# Side-chain changes in a minibinder against a DUF2478 domain-containing protein

The target is a DUF2478 domain-containing protein from Hyphomicrobiales, or possibly one domain of it: MTTAFPLLAAVRYGKDDAIDALLEAVVRDLQARGARVAGYVQRESDTGAGCCPTTHLEDVTSGVRHVISQPLGAGARGCRLDPQALAALCGELQARLAGGVDLLVLNRFGKGESQGHGFRVAIERAMLDGVPVLTAVHDTYLPAWLDFAGDYAASLAPSRAEVDAWARAALRRTEEPA

The starting binder has 67 residues: SVEFTEEERKAIEELKRAFEEQKKKRNKERFLKFFHLNNEFLLMIRKSPEKKKEFLKMVEELMKELR

Folding the sequences together gives this model.
Amino acid sequence: MTTAFPLLAAVRYGKDDAIDALLEAVVRDLQARGARVAGYVQRESDTGAGCCPTTHLEDVTSGVRHVISQPLGAGARGCRLDPQALAALCGELQARLAGGVDLLVLNRFGKGESQGHGFRVAIERAMLDGVPVLTAVHDTYLPAWLDFAGDYAASLAPSRAEVDAWARAALRRTEEPA
Amino acid sequence: SVEFTEEERKAIEELKRAFEEQKKKRNKERFLKFFHLNNEFLLMIRKSPEKKKEFLKMVEELMKELR
């Protein structure tokens, strides 16, 4: 096999890894170096309502936060992801990709993405356009990620150095000619 | 019209074969081999905006065959 560099990568993480902080730090460093990074990092907030925390996605370009969780309704415990919010964000990402992006970051590759939903379409659009994609996969979904990724994507350790190395190599490899 | 080199034509044929091969698979397996070959081809032709435009048009036509 000629040495092919995978432009899709997921950081494997477990319960003790501060994955959102890791992704944010990587993204902010790349942005400080001039990279056009699009996508979302995940935020959890305590709403004070006594139920599960509210999940937000923060747009890494604008800083705008979007609620993507919704309560299950009266009498139900917990929250669920809001499909309409996710669809709207996915549409925004596809528009953003058309405007020029050096790297796409997505907070998670999880159950929805493994089943062909969520941000799966945006990942595929980015890959068709030759835009590197960085995401994260919880240990729970690792088998589904490996089935999806095969030999054509990278599985990264939850190590800042390893993720930085992949991201910088991906950006160098896809850099537009002068 | 854009003219691809022999090497480029062979790469296009390989990625089209991967597309057809993976189109027959179950939905959950997706087209990652095809996407990989697509990305390698974009790197191969990165210095030619004309080839890039023609190739991306071809890819969009292939993707229309999916529902």
């Amino acid at each position: 096999m000629t040495t092919a560099f995978p432009l899709l990568a997921a950081v494997r993480y477990g319960k003790d890894d501060a994955i959102d902080a890791l992704l944010e730090a990587v993204v902010r460093d790349l942005q400080a170096r001039g990279a056009r990074v699009a996508g979302y990092v995940q935020r959890e907030s305590d709403t004070g309502a006594g139920c599960c925390p509210t999940t937000h996605l923060e747009d890494v370009t604008s800083g705008v936060r979007h609620v993507i969780s919704q309560p299950l309704g009266a009498g139900a415990r917990g929250c669920r992801l809001d499909p309409q919010a996710l669809a709207a964000l996915c549409g925004e990402l596809q528009a953003r990709l058309a405007g020029g992006v050096d790297l796409l970051v997505l907070n998670r590759f999880g159950k929805g993405e493994s089943q062909g939903h969520g941000f799966r379409v945006a990942i595929e659009r980015a890959m068709l356009d030759g835009v590197p994609v960085l995401t994260a996969v919880h240990d729970t979904y690792l088998p589904a990620w490996l089935d999806f990724a095969g030999d054509y994507a990278a599985s990264l350790a939850p190590s800042r150095a390893e993720v930085d190395a992949w991201a910088r190599a991906a950006l160098r490899r896809t850099e537009e000619p002068a | 019209s854009v003219e691809f080199t022999e090497e480029e034509r062979k790469a296009i044929e390989e990625l089209k074969r991967a597309f057809e091969e993976q189109k027959k698979k179950r939905n959950k397996e997706r087209f990652l081999k095809f996407f990989h070959l697509n990305n390698e081809f974009l790197l191969m032709i990165r210095k030619s905006p004309e080839k890039k435009k023609e190739f991306l048009k071809m890819v969009e036509e292939l993707m229309k065959e999916l529902r």

The site combines a target helix bearing Glu124, Met127 and Leu128 with nearby Phe148 and Tyr152, an N-terminal loop including Ala4 and Leu7, and a C-terminal stretch from Arg173 to Pro177. The binder meets it mainly with its second helix, assisted by the following loop and third helix. All structures here are predicted, and every verdict on binding is computed from their interfaces rather than measured. Each candidate is made from, and compared with, the parent sequence, the best design so far.

1. L32A comes out behind in the prediction. Leu32, on the binder's second helix, rests against target Met127, Phe148, Ala149 and Tyr152, whereas the alanine variant finds no reliable placement. A methyl group is probably too small to cover this hydrophobic patch.

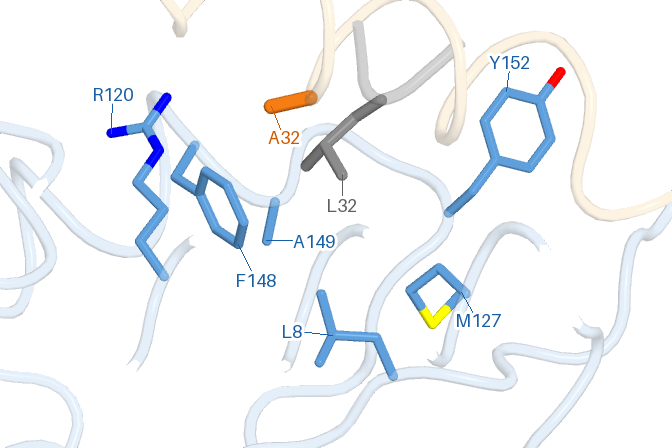
L32A near target Met127, Phe148 and Tyr152, with the old side chain gray, the new one orange and target residues blue. The close-ups each come from a single predicted structure, whose polar contacts are dashed; a bond that most other predictions lack is treated as absent in the text.

2. K28F with L43D gives a predicted loss. Binder Lys28 only grazes target Arg120, while Leu43 lies against target Arg173 and Thr174, and the new complex is uncertain. Aspartate might seem a good partner for arginine, but it gives up leucine's nonpolar surface. Either change could be responsible.

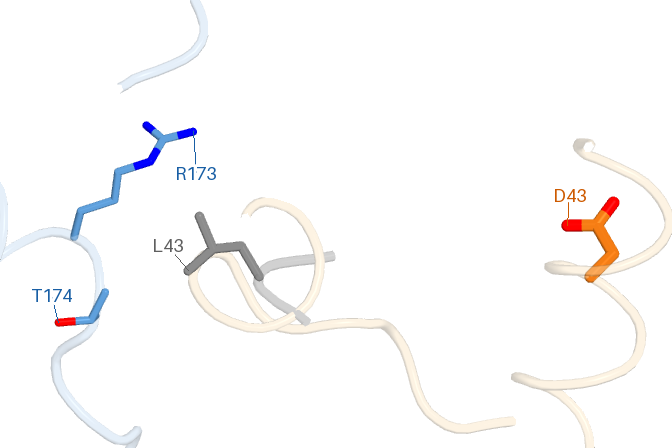
L43D, overlaid on the parent's pose, beside target Arg173 and Thr174.

3. H36F falls behind in the prediction. Binder His36 touches target Ala4 and Tyr152, and the variant cannot be docked with confidence. Phenylalanine keeps a flat ring while dropping the polar nitrogens, but the contacts do not explain why it fails in this sequence.

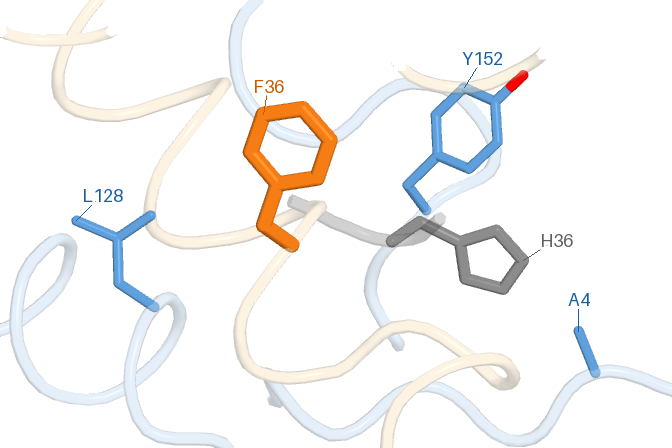
H36F, overlaid on the parent's pose, near target Ala4 and Tyr152.

4. Combining F35I and H36V brings a predicted loss. Binder Phe35 covers target Glu124, Met127 and Leu128, next to His36, and no dependable pose survives their replacement. Both new residues branch at the β-carbon, which may shorten their reach and suit the helix less well.

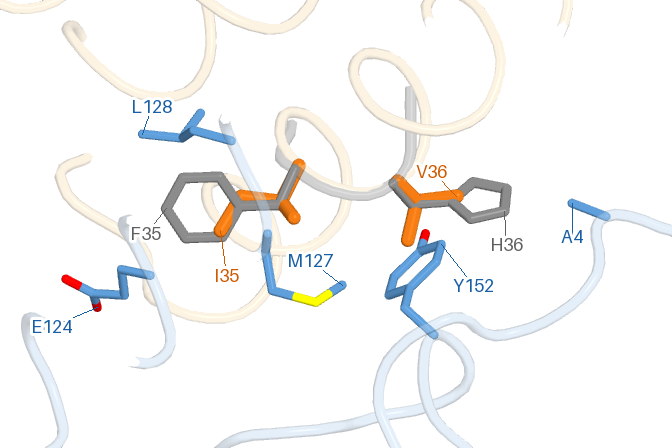
F35I and H36V with target Ala4, Glu124, Met127, Leu128 and Tyr152.

5. The candidate with N39R and V59T comes out behind in the prediction. Binder Asn39 sits against target Leu7, and Val59, on the third helix, brushes target Leu128. The variant's placement is unreliable. A long, charged arginine may fit poorly beside leucine, though the added polarity of threonine could also matter.

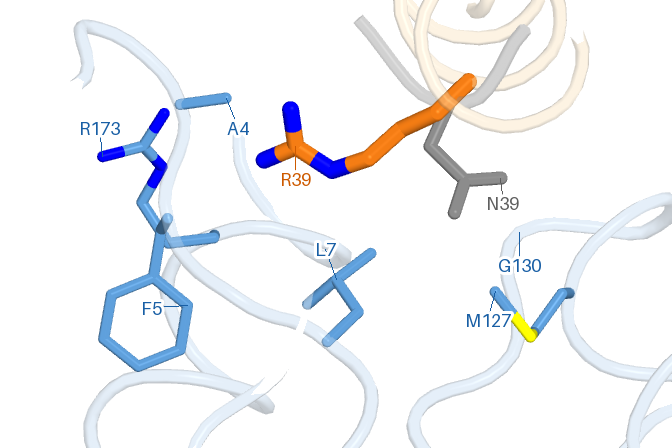
N39R near target Leu7, Met127 and Gly130.

6. L32M with F35L yields a predicted gain. Binder Met32 retains target Met127, Phe148 and Tyr152 but lets go of Ala149. Leu35 keeps the same partners as the larger phenylalanine, and binder Phe31 now reaches target Glu124. The pair may let the helix settle more closely while staying hydrophobic. Both changes enter the parent sequence.

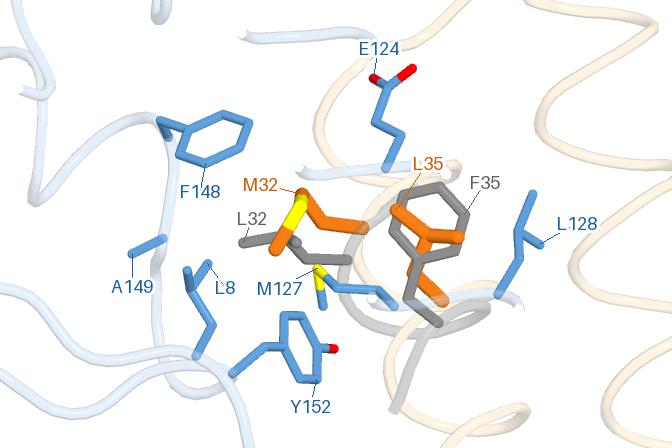
L32M and F35L with target Glu124, Met127, Leu128, Phe148 and Tyr152.

7. R30G and R46K together come out ahead in the prediction. Binder position 30 has no lasting target contact in either sequence. In the binder's loop, Arg46 only skims target Arg173 and Pro177, whereas Lys46 lies along Arg173 and hydrogen-bonds to the backbone of target Arg172 and Arg173. An ammonium group suits exposed carbonyls near a helix end, a plausible explanation, although neither change is tested alone. Both are carried forward.

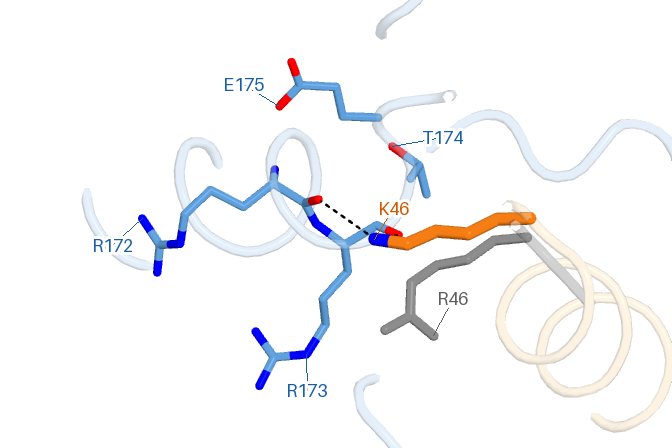
R46K beside target Arg172, Arg173, Thr174 and Glu175.

8. A large predicted loss follows V59M with M63F. On the binder's third helix, position 59 loses its faint touch on target Leu128, while Phe63 meets that leucine as methionine did. Elsewhere, binder Asn38 gains packing on target Leu128 and Leu42 on target Asp129, and binder Glu60 moves away from the like-charged Asp129. These apparently favorable shifts leave the loss unexplained.

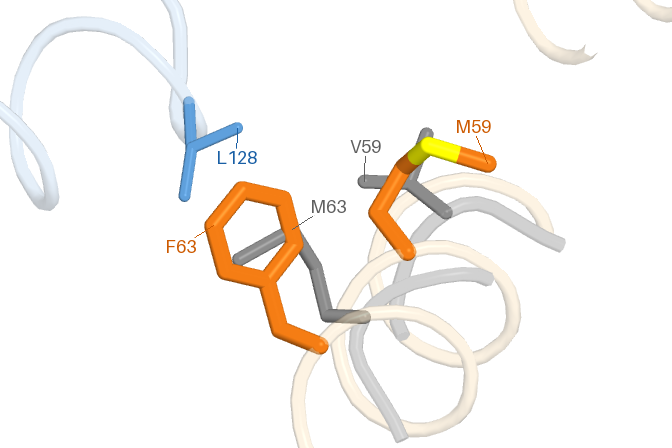
V59M and M63F near target Leu128.

9. F34L with K47L comes out far behind in the prediction. Binder Phe34 leans on target Leu128 and Lys47 grazes target Pro177, but neither leucine holds a contact. Binder Asn38 also loses its hydrogen bond to the backbone of target Met127. New contacts with target Asp129 and Asp147 apparently cannot compensate for the looser hold on the target helix.

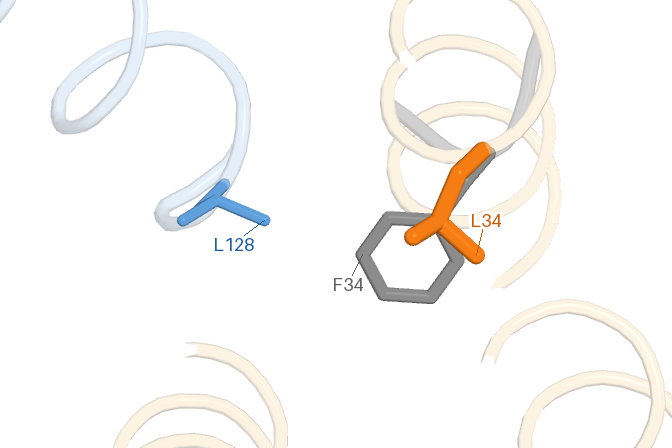
F34L beside target Leu128.

10. N39T produces a predicted gain. Binder Thr39 keeps asparagine's contact with target Leu7 and adds target Met127, probably because its methyl group suits these nonpolar neighbors. The shifts at binder Asn38, Leu42 and Glu60 seen in candidate 8 recur, so the added Met127 contact is the likelier explanation. Thr39 joins the parent sequence.

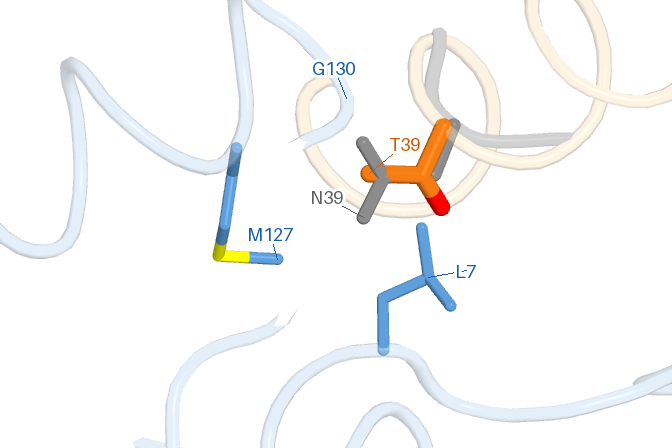
N39T with target Leu7, Met127 and Gly130.

11. With M32I and E40D, the predicted loss is large. Binder Ile32 keeps target Phe148 but loses Met127, and binder Thr39 slips off target Leu7. Asp40 hydrogen-bonds to target Thr3, in a loop that Glu40 only skirted, and binder Lys28 forms a salt bridge with target Asp147. These polar additions seem a poor exchange for the hydrophobic packing.

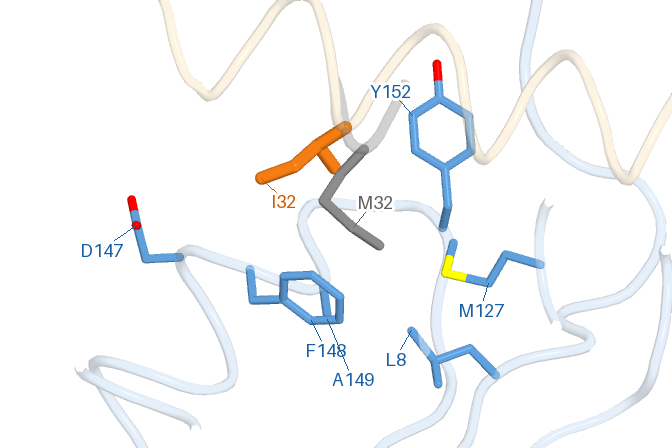
M32I near target Met127, Phe148 and Tyr152.

12. E29D plus K46M falls far behind in the prediction. Binder Glu29 is only marginally in touch with target Tyr152, while Lys46 hydrogen-bonds to the backbone of target Arg173. The variant has no trustworthy pose. Methionine's side chain cannot donate that bond, making it the likelier cause, though aspartate may also weaken the binder's helix.

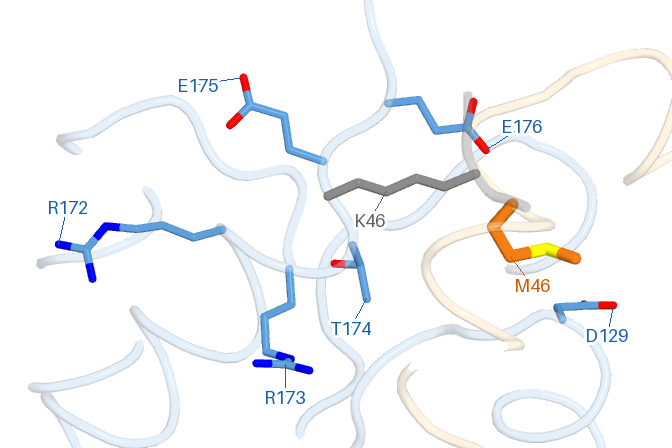
K46M, overlaid on the parent's pose, beside target Arg172, Arg173 and Glu175.

13. L35M with T39N results in a large predicted loss. Binder Met35 retains target Glu124, Met127 and Leu128, but Asn39 gives up Met127, and binder Phe34 parts from Leu128. A salt bridge from binder Lys28 to target Asp147 again fails to rescue the design. Reversing the gain of candidate 10 probably accounts for part of the loss, leaving methionine's share unknown.

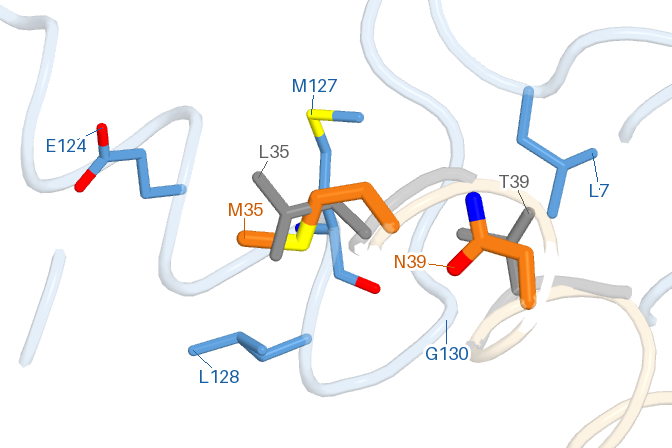
L35M and T39N with target Leu7, Glu124, Met127 and Leu128.

14. The pair L35W and L42Y comes out far behind in the prediction. Binder Leu35 fits against target Glu124, Met127 and Leu128, and Leu42 against target Asp129. With the two aromatic replacements, no convincing complex forms. Either larger ring could crowd the interface.

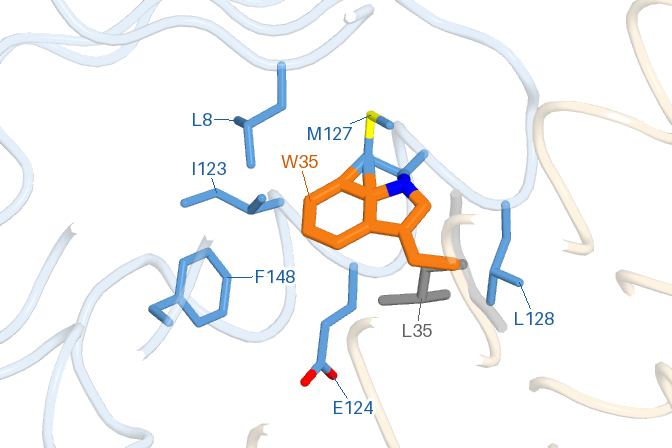
L35W near target Glu124, Met127, Leu128 and Phe148.

15. N38L with L43V brings a large predicted loss. Binder Asn38 hydrogen-bonds to the backbone of target Met127 and Leu128, which a leucine side chain cannot do. Valine, in turn, has less reach than Leu43 toward target Arg173 and Thr174. The variant's pose is uncertain, and the two effects cannot be separated.

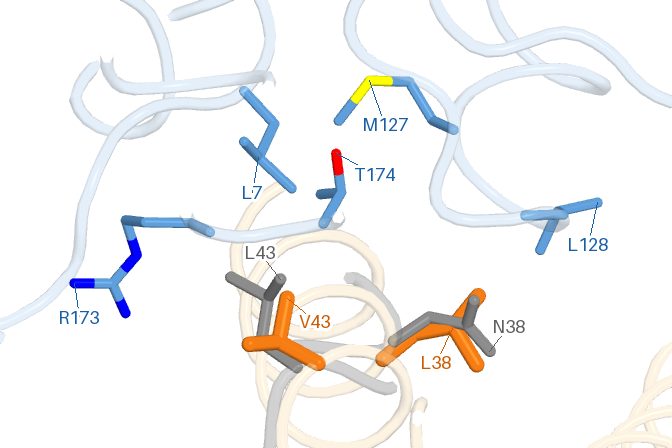
N38L and L43V with target Met127, Leu128, Arg173 and Thr174.

16. M63E on its own falls far behind in the prediction. Binder Glu63 still touches target Leu128 and forms a salt bridge with target Arg125. However, binder Glu60 loses its own bridge to that arginine, and Thr39 loses target Met127. The change appears merely to swap one ion pair for another while placing a charge against a hydrophobic residue.

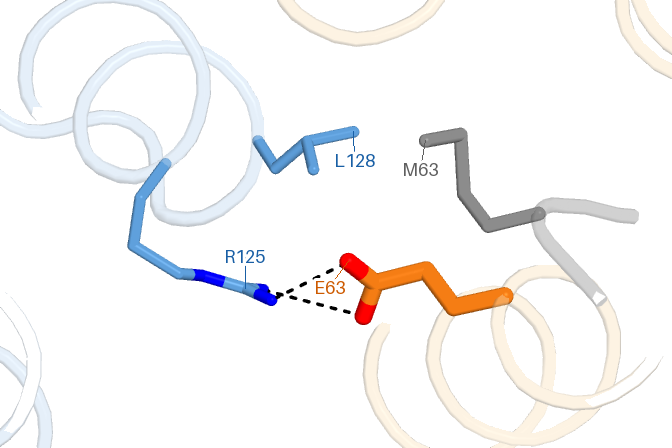
M63E beside target Arg125 and Leu128.

17. H36F with K47Y comes out ahead in the prediction. Binder His36 touches target Thr3 and Tyr152, whereas Phe36 lies against Ala4, Pro6 and Tyr152. Tyr47 keeps lysine's contact with target Pro177, and aromatic rings often stack well on proline. Since H36F alone lost in candidate 3, its value may depend on the intervening changes, or Tyr47 may supply the gain. Both are kept.

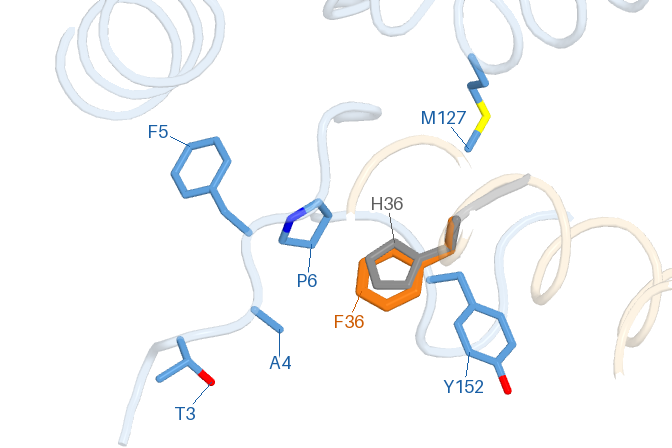
H36F with target Thr3, Ala4, Pro6 and Tyr152.

18. F31M with F41I leaves the prediction essentially level. Binder Met31 only brushes target Glu124, on which phenylalanine rested, and position 41 stays off the target. Binder Glu40 gains target Ala4, while Phe36 loses target Pro6 and Leu42 loses target Asp129. These contacts seem to matter little on balance, and the parent sequence stands.

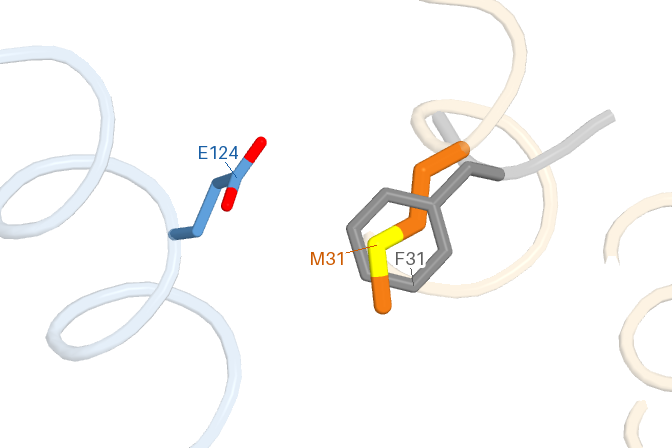
F31M beside target Glu124.

The best design is candidate 17, which carries R30G, L32M, F35L, H36F, N39T, R46K and K47Y. It has a confidently modelled interface and comes out far ahead of the start in the prediction.

Its sequence is: SVEFTEEERKAIEELKRAFEEQKKKRNKEGFMKFLFLNTEFLLMIKYSPEKKKEFLKMVEELMKELR

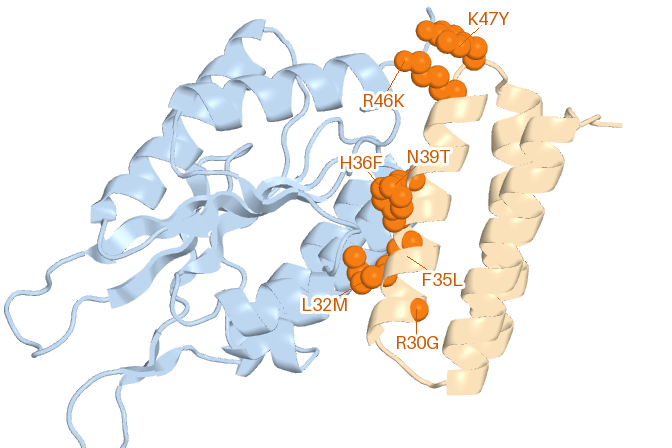
The whole final complex, with the target pale blue, the binder pale orange and side chains that differ from the start as orange spheres.

For this target, the predictions favor a hydrophobic helix face centered on target Met127 and Leu128. On the binder, that means methionine at 32 reaching toward target Phe148, leucine at 35, and threonine at 39 spanning target Leu7 and Met127, with Met63 supporting from the third helix. Polar side chains appear most useful where they meet the target's backbone, as binder Asn38 does at Met127 and Leu128, and Lys46 at Arg172, Arg173 and Glu175. At the edges, the favored binder has Leu43 against target Arg173 and Thr174 and, as a pair in this background, aromatic rings at 36 and 47 near target prolines.

The predictions disfavor alanine at binder position 32 and glutamate at 63. With less certainty, because the changes came in pairs, they also argue against β-branched residues at 32 or 35, tryptophan at 35, arginine at 39, shorter side chains at 34 or 43, and the loss of hydrogen-bond donors at 38 or 46. A new salt bridge is not expected to repay lost packing around target Met127.